# Substitutions in a minibinder against a histidine kinase-like ATPase

The target is a Bacillales protein of the histidine kinase-, DNA gyrase B- and HSP90-like ATPase family, and the sequence used here may cover only one of its domains. The site lies mainly on its β-strands, where aromatic and aliphatic side chains mix with polar and charged ones.

Target sequence: MKGGAEEAIVEVRDFKKMVRSALYEVRRIIYDLRPMALDDLGLIPTLRKYLQTMEEYNKKTRISFVHIGEEKRLPARFEVAIFRLVQESVQNALKHADASEIEVKMEMNKQHLFLLIRDNGKGFDTTEKKEDAFGLLGMKERVELLEGTMNIRSQIGVGTTIFIQIPLNAEATGRKGGTSDENAHRHY

The binder is a 66-residue miniprotein with three helices.

Starting sequence: MKKYYDLSELRFLLEQGGIKDPEVLAEYMYDMAKDNPNSPAYGLTKEEMLEVVKEQLKIYEEEERR

All structures and changes in binding described here are computed predictions, not experimental observations.

In the starting complex, binder helix 1 lies against a stretch of the target that includes K105, F114 and F163, while helix 2 runs past target T149, N151 and R153 and also meets F163. Each round makes one substitution in the incumbent, the best binder so far.

## Round 1: L13->G

When it comes to L13->G, predicted binding to the target gets far worse. Binder L13 sits on helix 1 and rests against the ring of target F163. With glycine there, the binder can no longer be placed reliably on the target. Glycine both removes the hydrophobic side chain and tends to destabilize a helix, and either could account for the loss. The starting design remains the incumbent.

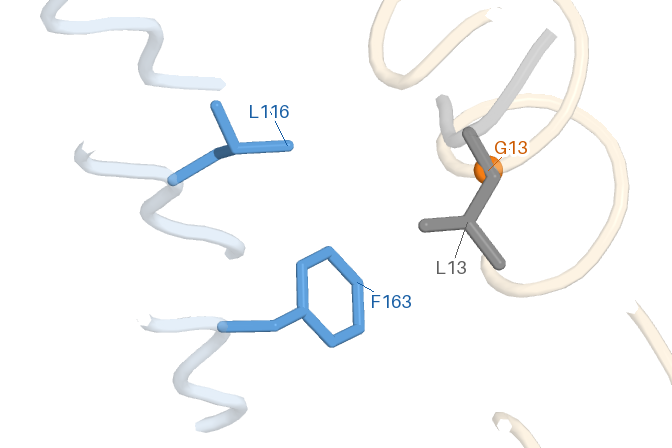
Binder L13->G near target L116 and F163, with the old side chain in gray, the new residue in orange and target residues in blue. Each close-up shows one of several predicted models, with close polar atoms joined by dashes; the description keeps to bonds found in a majority of the models.

## Round 2: E64->K

Set against the incumbent, the E64->K variant is predicted to bind better. Position 64 is near the end of binder helix 3, and neither glutamate nor lysine keeps up any contact with the target, so the contacts do not explain the gain. Reversing the charge might affect the helix or the binder's overall electrostatics, but that is conjecture. K64 is carried forward.

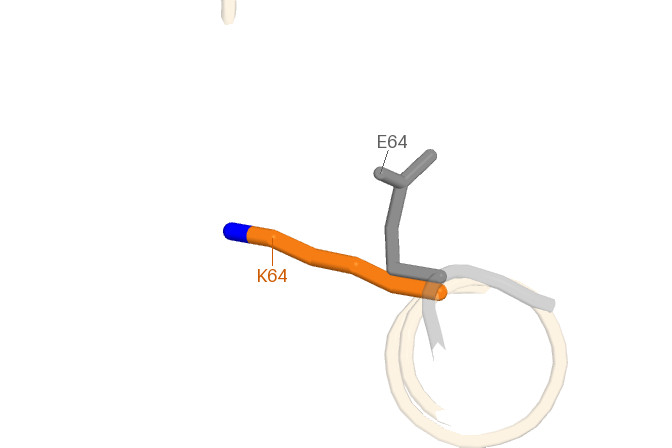
Binder E64->K, with no target residue close enough to be drawn.

## Round 3: M49->A

The thing to know about M49->A is that it weakens the modelled interaction. This helix 3 position has no lasting contact with the target before or after, yet the contacts of helix 2 shift: binder Y28 trades target T161 for N151, and binder M32 loses target I164. The long methionine may help support the binder's own fold in a way alanine cannot. The incumbent keeps M49.

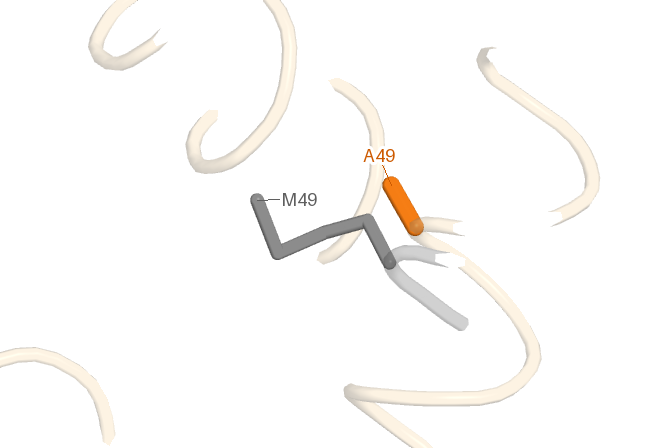
Binder M49->A, at a position too far from the target for any of its residues to appear.

## Round 4: E27->K

With E27->K built into the binder, the target is expected to find it a much looser partner. Binder E27, on helix 2, forms a salt bridge with target R153, whereas the lysine variant has no dependable binding geometry. The substitution removes an attraction and also puts a positive charge beside an arginine. This round alone cannot say which matters more. E27 stays.

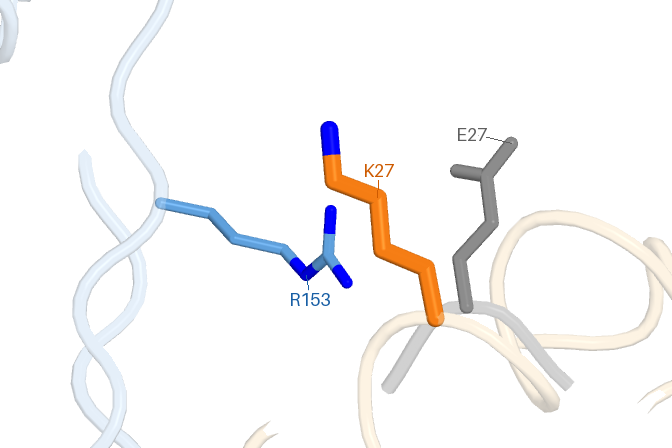
Binder E27->K beside target R153.

## Round 5: E9->M

For this binder, E9->M helps predicted binding. In the incumbent, E9 on helix 1 leans on target F114 alone, while methionine keeps that contact and also reaches target F163. A carboxylate is a poor match for phenylalanine rings, and a flexible, nonpolar chain probably covers them without the cost of partly burying a charge. The new incumbent carries M9 and K64.

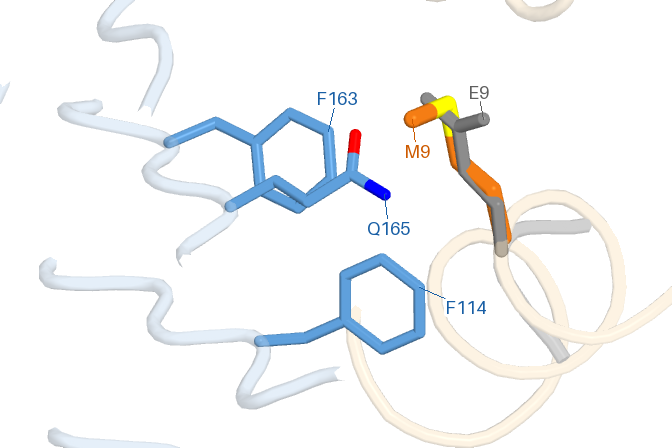
Binder E9->M with target F114, F163 and Q165.

## Round 6: L13->F

Now, with L13->F, computed binding gets far worse. The phenylalanine still touches target F163, as leucine does, but its neighbours on helix 1 are disturbed. Binder M9 leaves target F163 for Q165, and binder F12 loses target K105 and M106. The likely reading is that the ring is too bulky for this space and changes how the helix sits. L13 is retained.

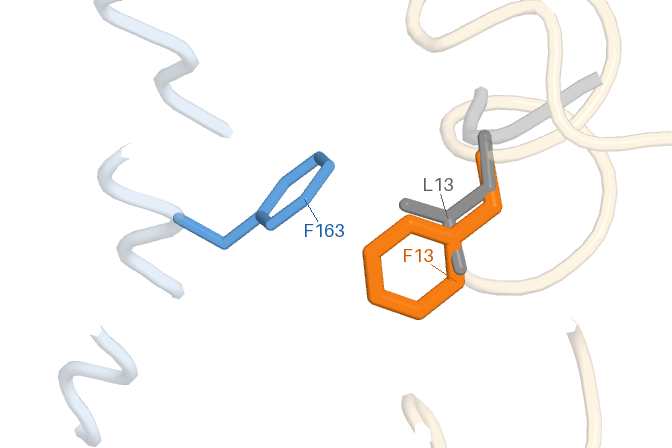
Binder L13->F next to target F163.

## Round 7: N36->H

The N36->H variant is compared with the incumbent, and its predicted binding proves inferior. Binder N36 lies in a loop and only grazes target T149. Histidine settles against that threonine and hydrogen-bonds to it, while on helix 2, binder Y28 picks up target N151 and binder M32 loses target I164.

The new loop contact may come at the expense of helix 2 packing, though the contacts give no clear cause. An added hydrogen bond is evidently no guarantee of a better prediction, and the incumbent keeps N36.

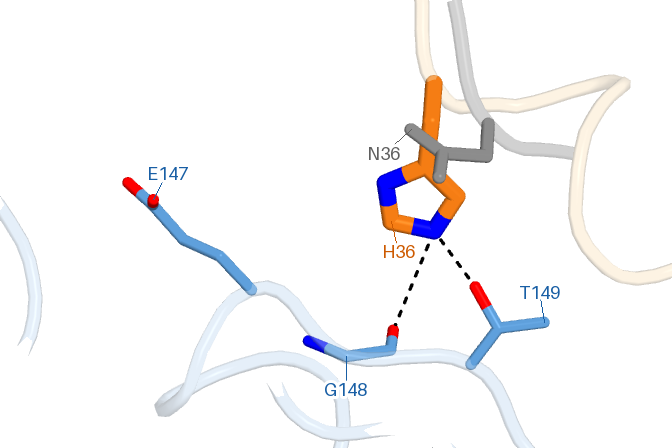
Binder N36->H alongside target E147, G148 and T149.

## Round 8: Y28->D

The main point about Y28->D is that it greatly weakens the predicted interaction. Binder Y28, on helix 2, lies against target R153 and F163. Aspartate gives up that packing for a hydrogen bond to target N151 and a salt bridge with R153. Meanwhile binder D31 loses those very same interactions, and binder M32 loses target I164.

The new carboxylate thus seems merely to take over its neighbour's partners, while the aromatic cover for F163 disappears. The substitution is dropped.

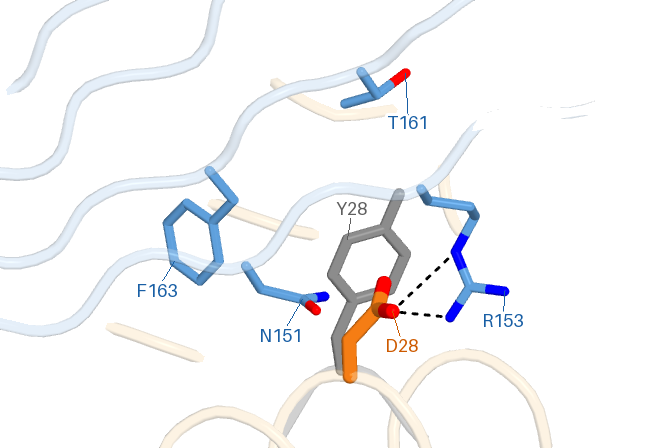
Binder Y28->D among target N151, R153, T161 and F163.

## Round 9: F12->T

If F12->T is introduced, the target is predicted to find the binder a far looser partner. Binder F12 has the broadest footprint on helix 1, spanning target K105, M106 and E107 as well as F114, L115, L116 and F163. With threonine, no convincing arrangement of the complex emerges. A small, polar, β-branched side chain presumably cannot replace a ring that bridges neighbouring strands, and it is also less suited to a helix. F12 stays.

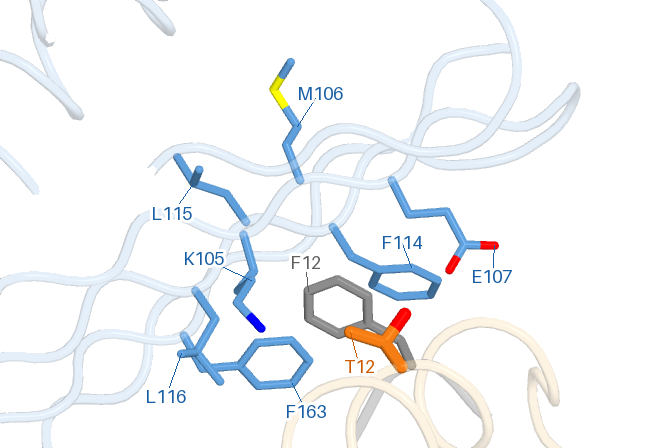
Binder F12->T, with the variant laid onto the earlier design's pose, among target K105, M106, E107, F114, L115, L116 and F163.

## Round 10: Y28->W

In this binder, Y28->W helps modelled binding. Tryptophan preserves the tyrosine's contacts with target R153 and F163 and extends to N151, I152 and T161. Nearby, the hydrogen bond between binder D31 and target N151 now involves the backbone, and binder D35 gains its own hydrogen bond to N151.

Taken with the aspartate result, this suggests that position 28 benefits from a broad aromatic face, which can lie over both the arginine and the adjacent strand surface. W28 joins M9 and K64 in the incumbent.

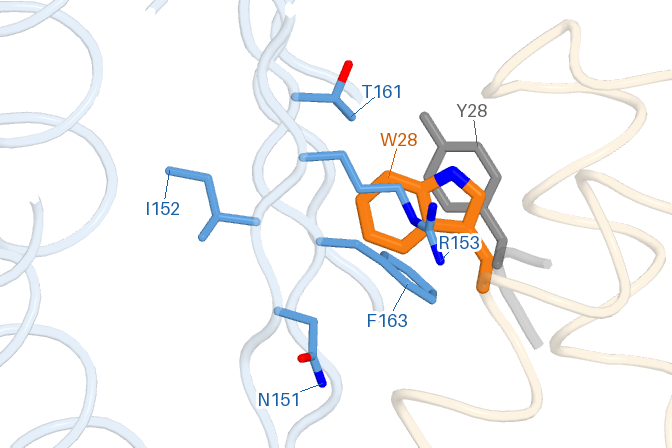
Binder Y28->W with target N151, I152, R153, T161 and F163.

## Round 11: K2->R

As for K2->R, predicted binding stays about where it was. Position 2 is in the binder's N-terminal loop, and neither side chain engages the target in a sustained way. Exchanging one positive residue for another away from the interface would be expected to do little. The incumbent keeps K2.

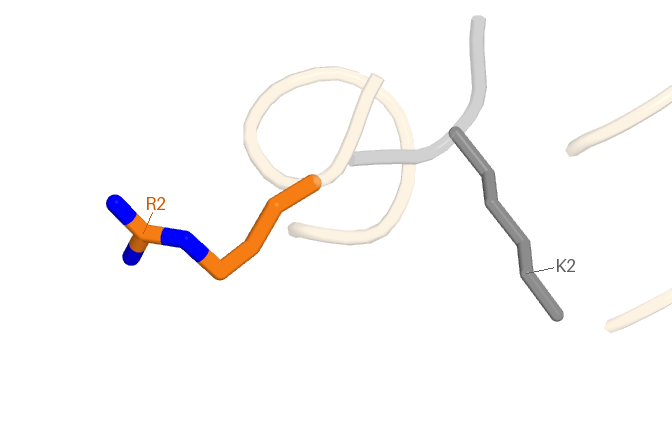
Binder K2->R, with the old binder laid onto the new pose and no target residue near enough to be drawn.

## Round 12: D31->N

Set beside the incumbent, the D31->N variant is practically indistinguishable in computed binding. Binder D31, on helix 2, has packing and a backbone hydrogen bond with target N151, plus a salt bridge with target R153. Asparagine only brushes these residues. Binder D35 also loses its hydrogen bond to N151, while binder E27 gains packing against R153.

These polar interactions may be worth little on balance, since water competes for them, or E27 may compensate. D31 is kept.

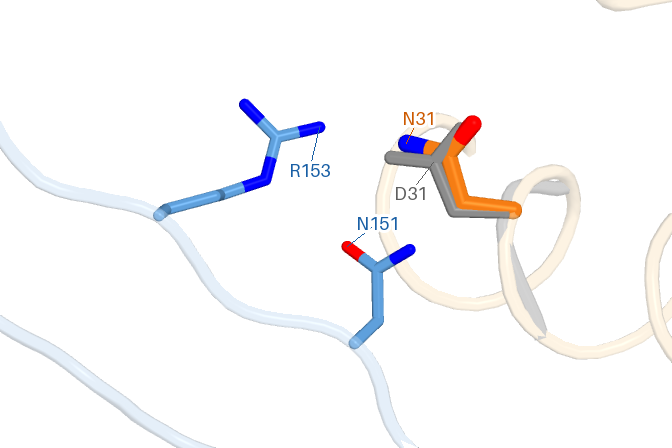
Binder D31->N near target N151 and R153.

## Round 13: L13->K

What L13->K does is sharply weaken the predicted interaction. Where binder L13 sits against target F163, lysine leaves the complex without a well-defined structure. Burying a charged amino group on this hydrophobic surface is probably too costly. Glycine, phenylalanine and lysine all fare badly here, which points to a need for both nonpolar character and roughly leucine's size. L13 remains.

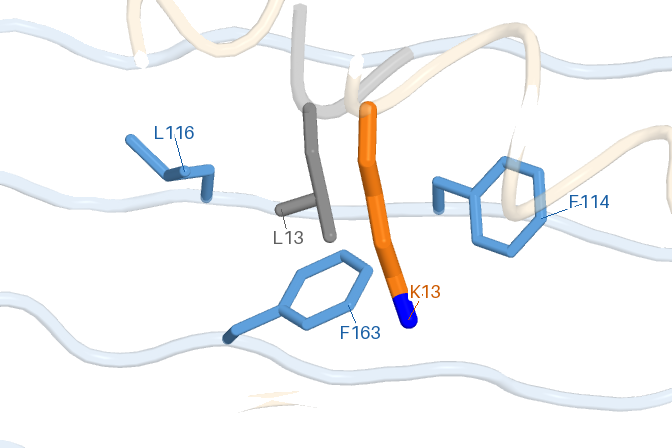
Binder L13->K, with the variant laid onto the earlier design's pose, near target F114, L116 and F163.

## Round 14: E27->I

Put E27->I into the binder, and the target is expected to find it an essentially unchanged partner. In the incumbent, E27 makes a salt bridge and a backbone hydrogen bond with target R153, while isoleucine makes only glancing contact. The salt bridge therefore looks dispensable, and repulsion becomes the likelier explanation for the lysine result in round 4. That comparison is imperfect, because the lysine variant has Y28 next door and this one has W28. The incumbent is unchanged.

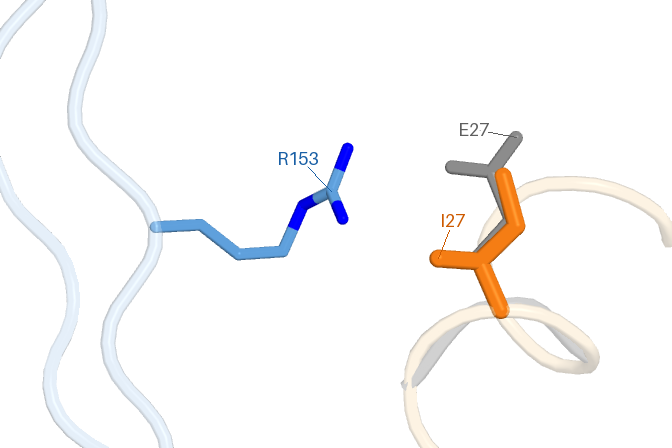
Binder E27->I next to target R153.

## Round 15: E27->T

For this binder, E27->T is roughly neutral for predicted binding. Threonine also gives up the salt bridge and backbone hydrogen bond to target R153, scarcely reaching that residue. Further along helix 2, binder D35 gains a salt bridge with target K140. That could offset a small loss, although isoleucine is tolerated without it. E27 is retained.

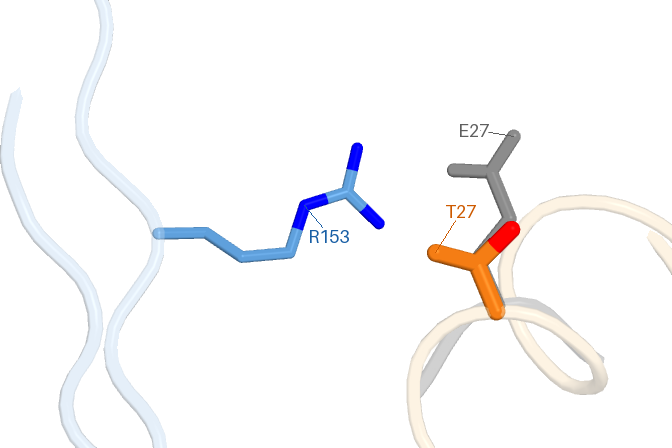
Binder E27->T shown with target R153.

## Round 16: E27->D

When it comes to E27->D, modelled binding stays much the same. The shorter aspartate keeps the negative charge and the backbone hydrogen bond to target R153, but not the salt bridge, and binder D31 loses its packing against target N151. This again suggests that position 27 need not pair with the arginine. The incumbent stands.

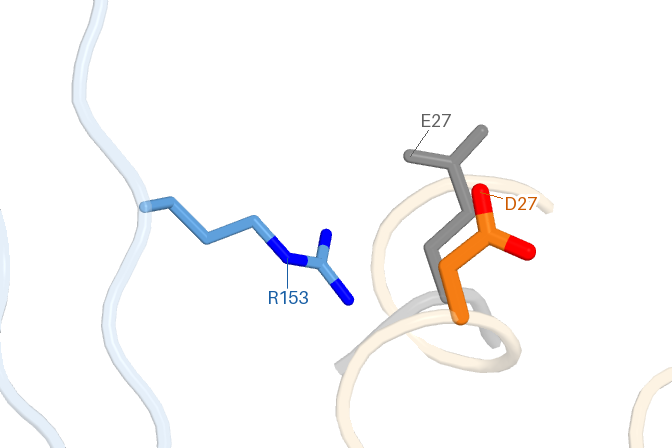
Binder E27->D near target R153.

## Round 17: M9->I

Weighed against the incumbent, the M9->I variant is far inferior in predicted binding. Isoleucine touches target F114 and F163 just as methionine does, so the local contacts do not explain the size of the drop. The losses appear on helix 2, where binder D31 no longer packs against target N151, nor binder M32 against target I164. Perhaps the stiffer, β-branched side chain fits the rings differently and shifts the binder. M9 stays.

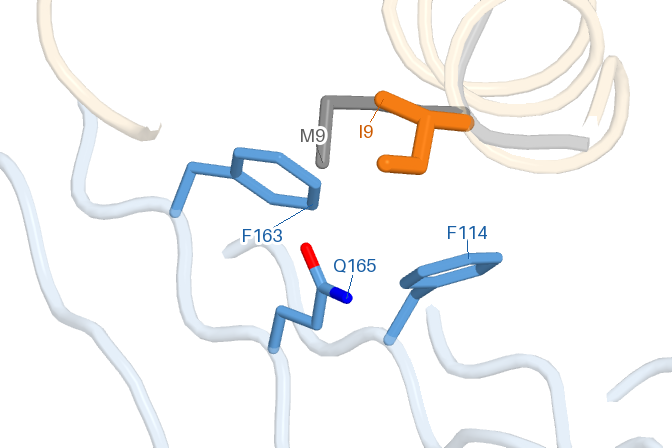
Binder M9->I with target F114, F163 and Q165.

## The final design

The best design overall is the incumbent from round 10, which carries E9->M, Y28->W and E64->K. It is predicted to bind far better than the starting design, and its interface is modelled with confidence.

Final sequence: MKKYYDLSMLRFLLEQGGIKDPEVLAEWMYDMAKDNPNSPAYGLTKEEMLEVVKEQLKIYEEEKRR

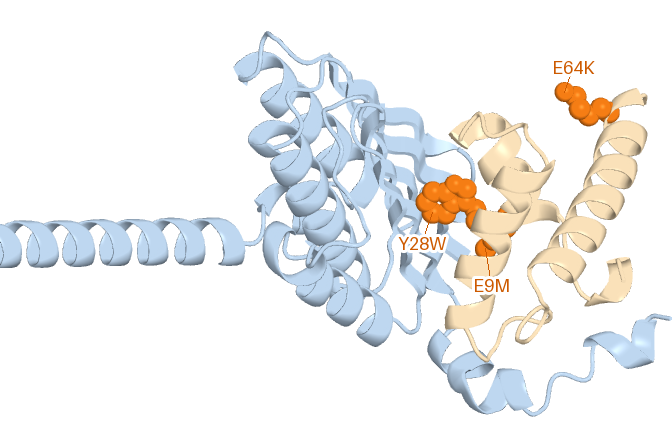
The whole final complex, with the target in pale blue, the binder in pale orange and the side chains that differ from the start as orange spheres.

## What this target wants from a binder

The predictions favor well-fitted nonpolar cover over the target's strands, centred on F163, where binder M9, F12, L13, W28 and M32 converge. On helix 1, that means a flexible methionine at position 9, an aromatic ring at 12 and a leucine-sized aliphatic side chain at 13. On helix 2, it means a large aromatic at 28, where tryptophan does better than tyrosine. Binder M32 is never substituted, nor are the contacting S8, Q16, G17 and D35, so their preferences remain open.

The polar contacts around target N151 and R153 appear more forgiving. Binder position 27 accepts acidic, small polar or aliphatic side chains, and position 31 accepts asparagine, though the salt bridges from these positions are only shown to be dispensable one at a time. Away from the interface, the predictions prefer methionine to alanine at binder position 49 and lysine to glutamate at 64.

They disfavor a positive charge at binder position 27 facing target R153, small polar or acidic replacements for the rings at 12 and 28, and histidine at 36. Position 13 should be neither emptied nor charged. Hydrophobicity alone is also not enough: isoleucine at 9 and phenylalanine at 13 both keep their aromatic partners on the target, yet both are predicted to bind far worse, so shape seems to matter as much as chemistry.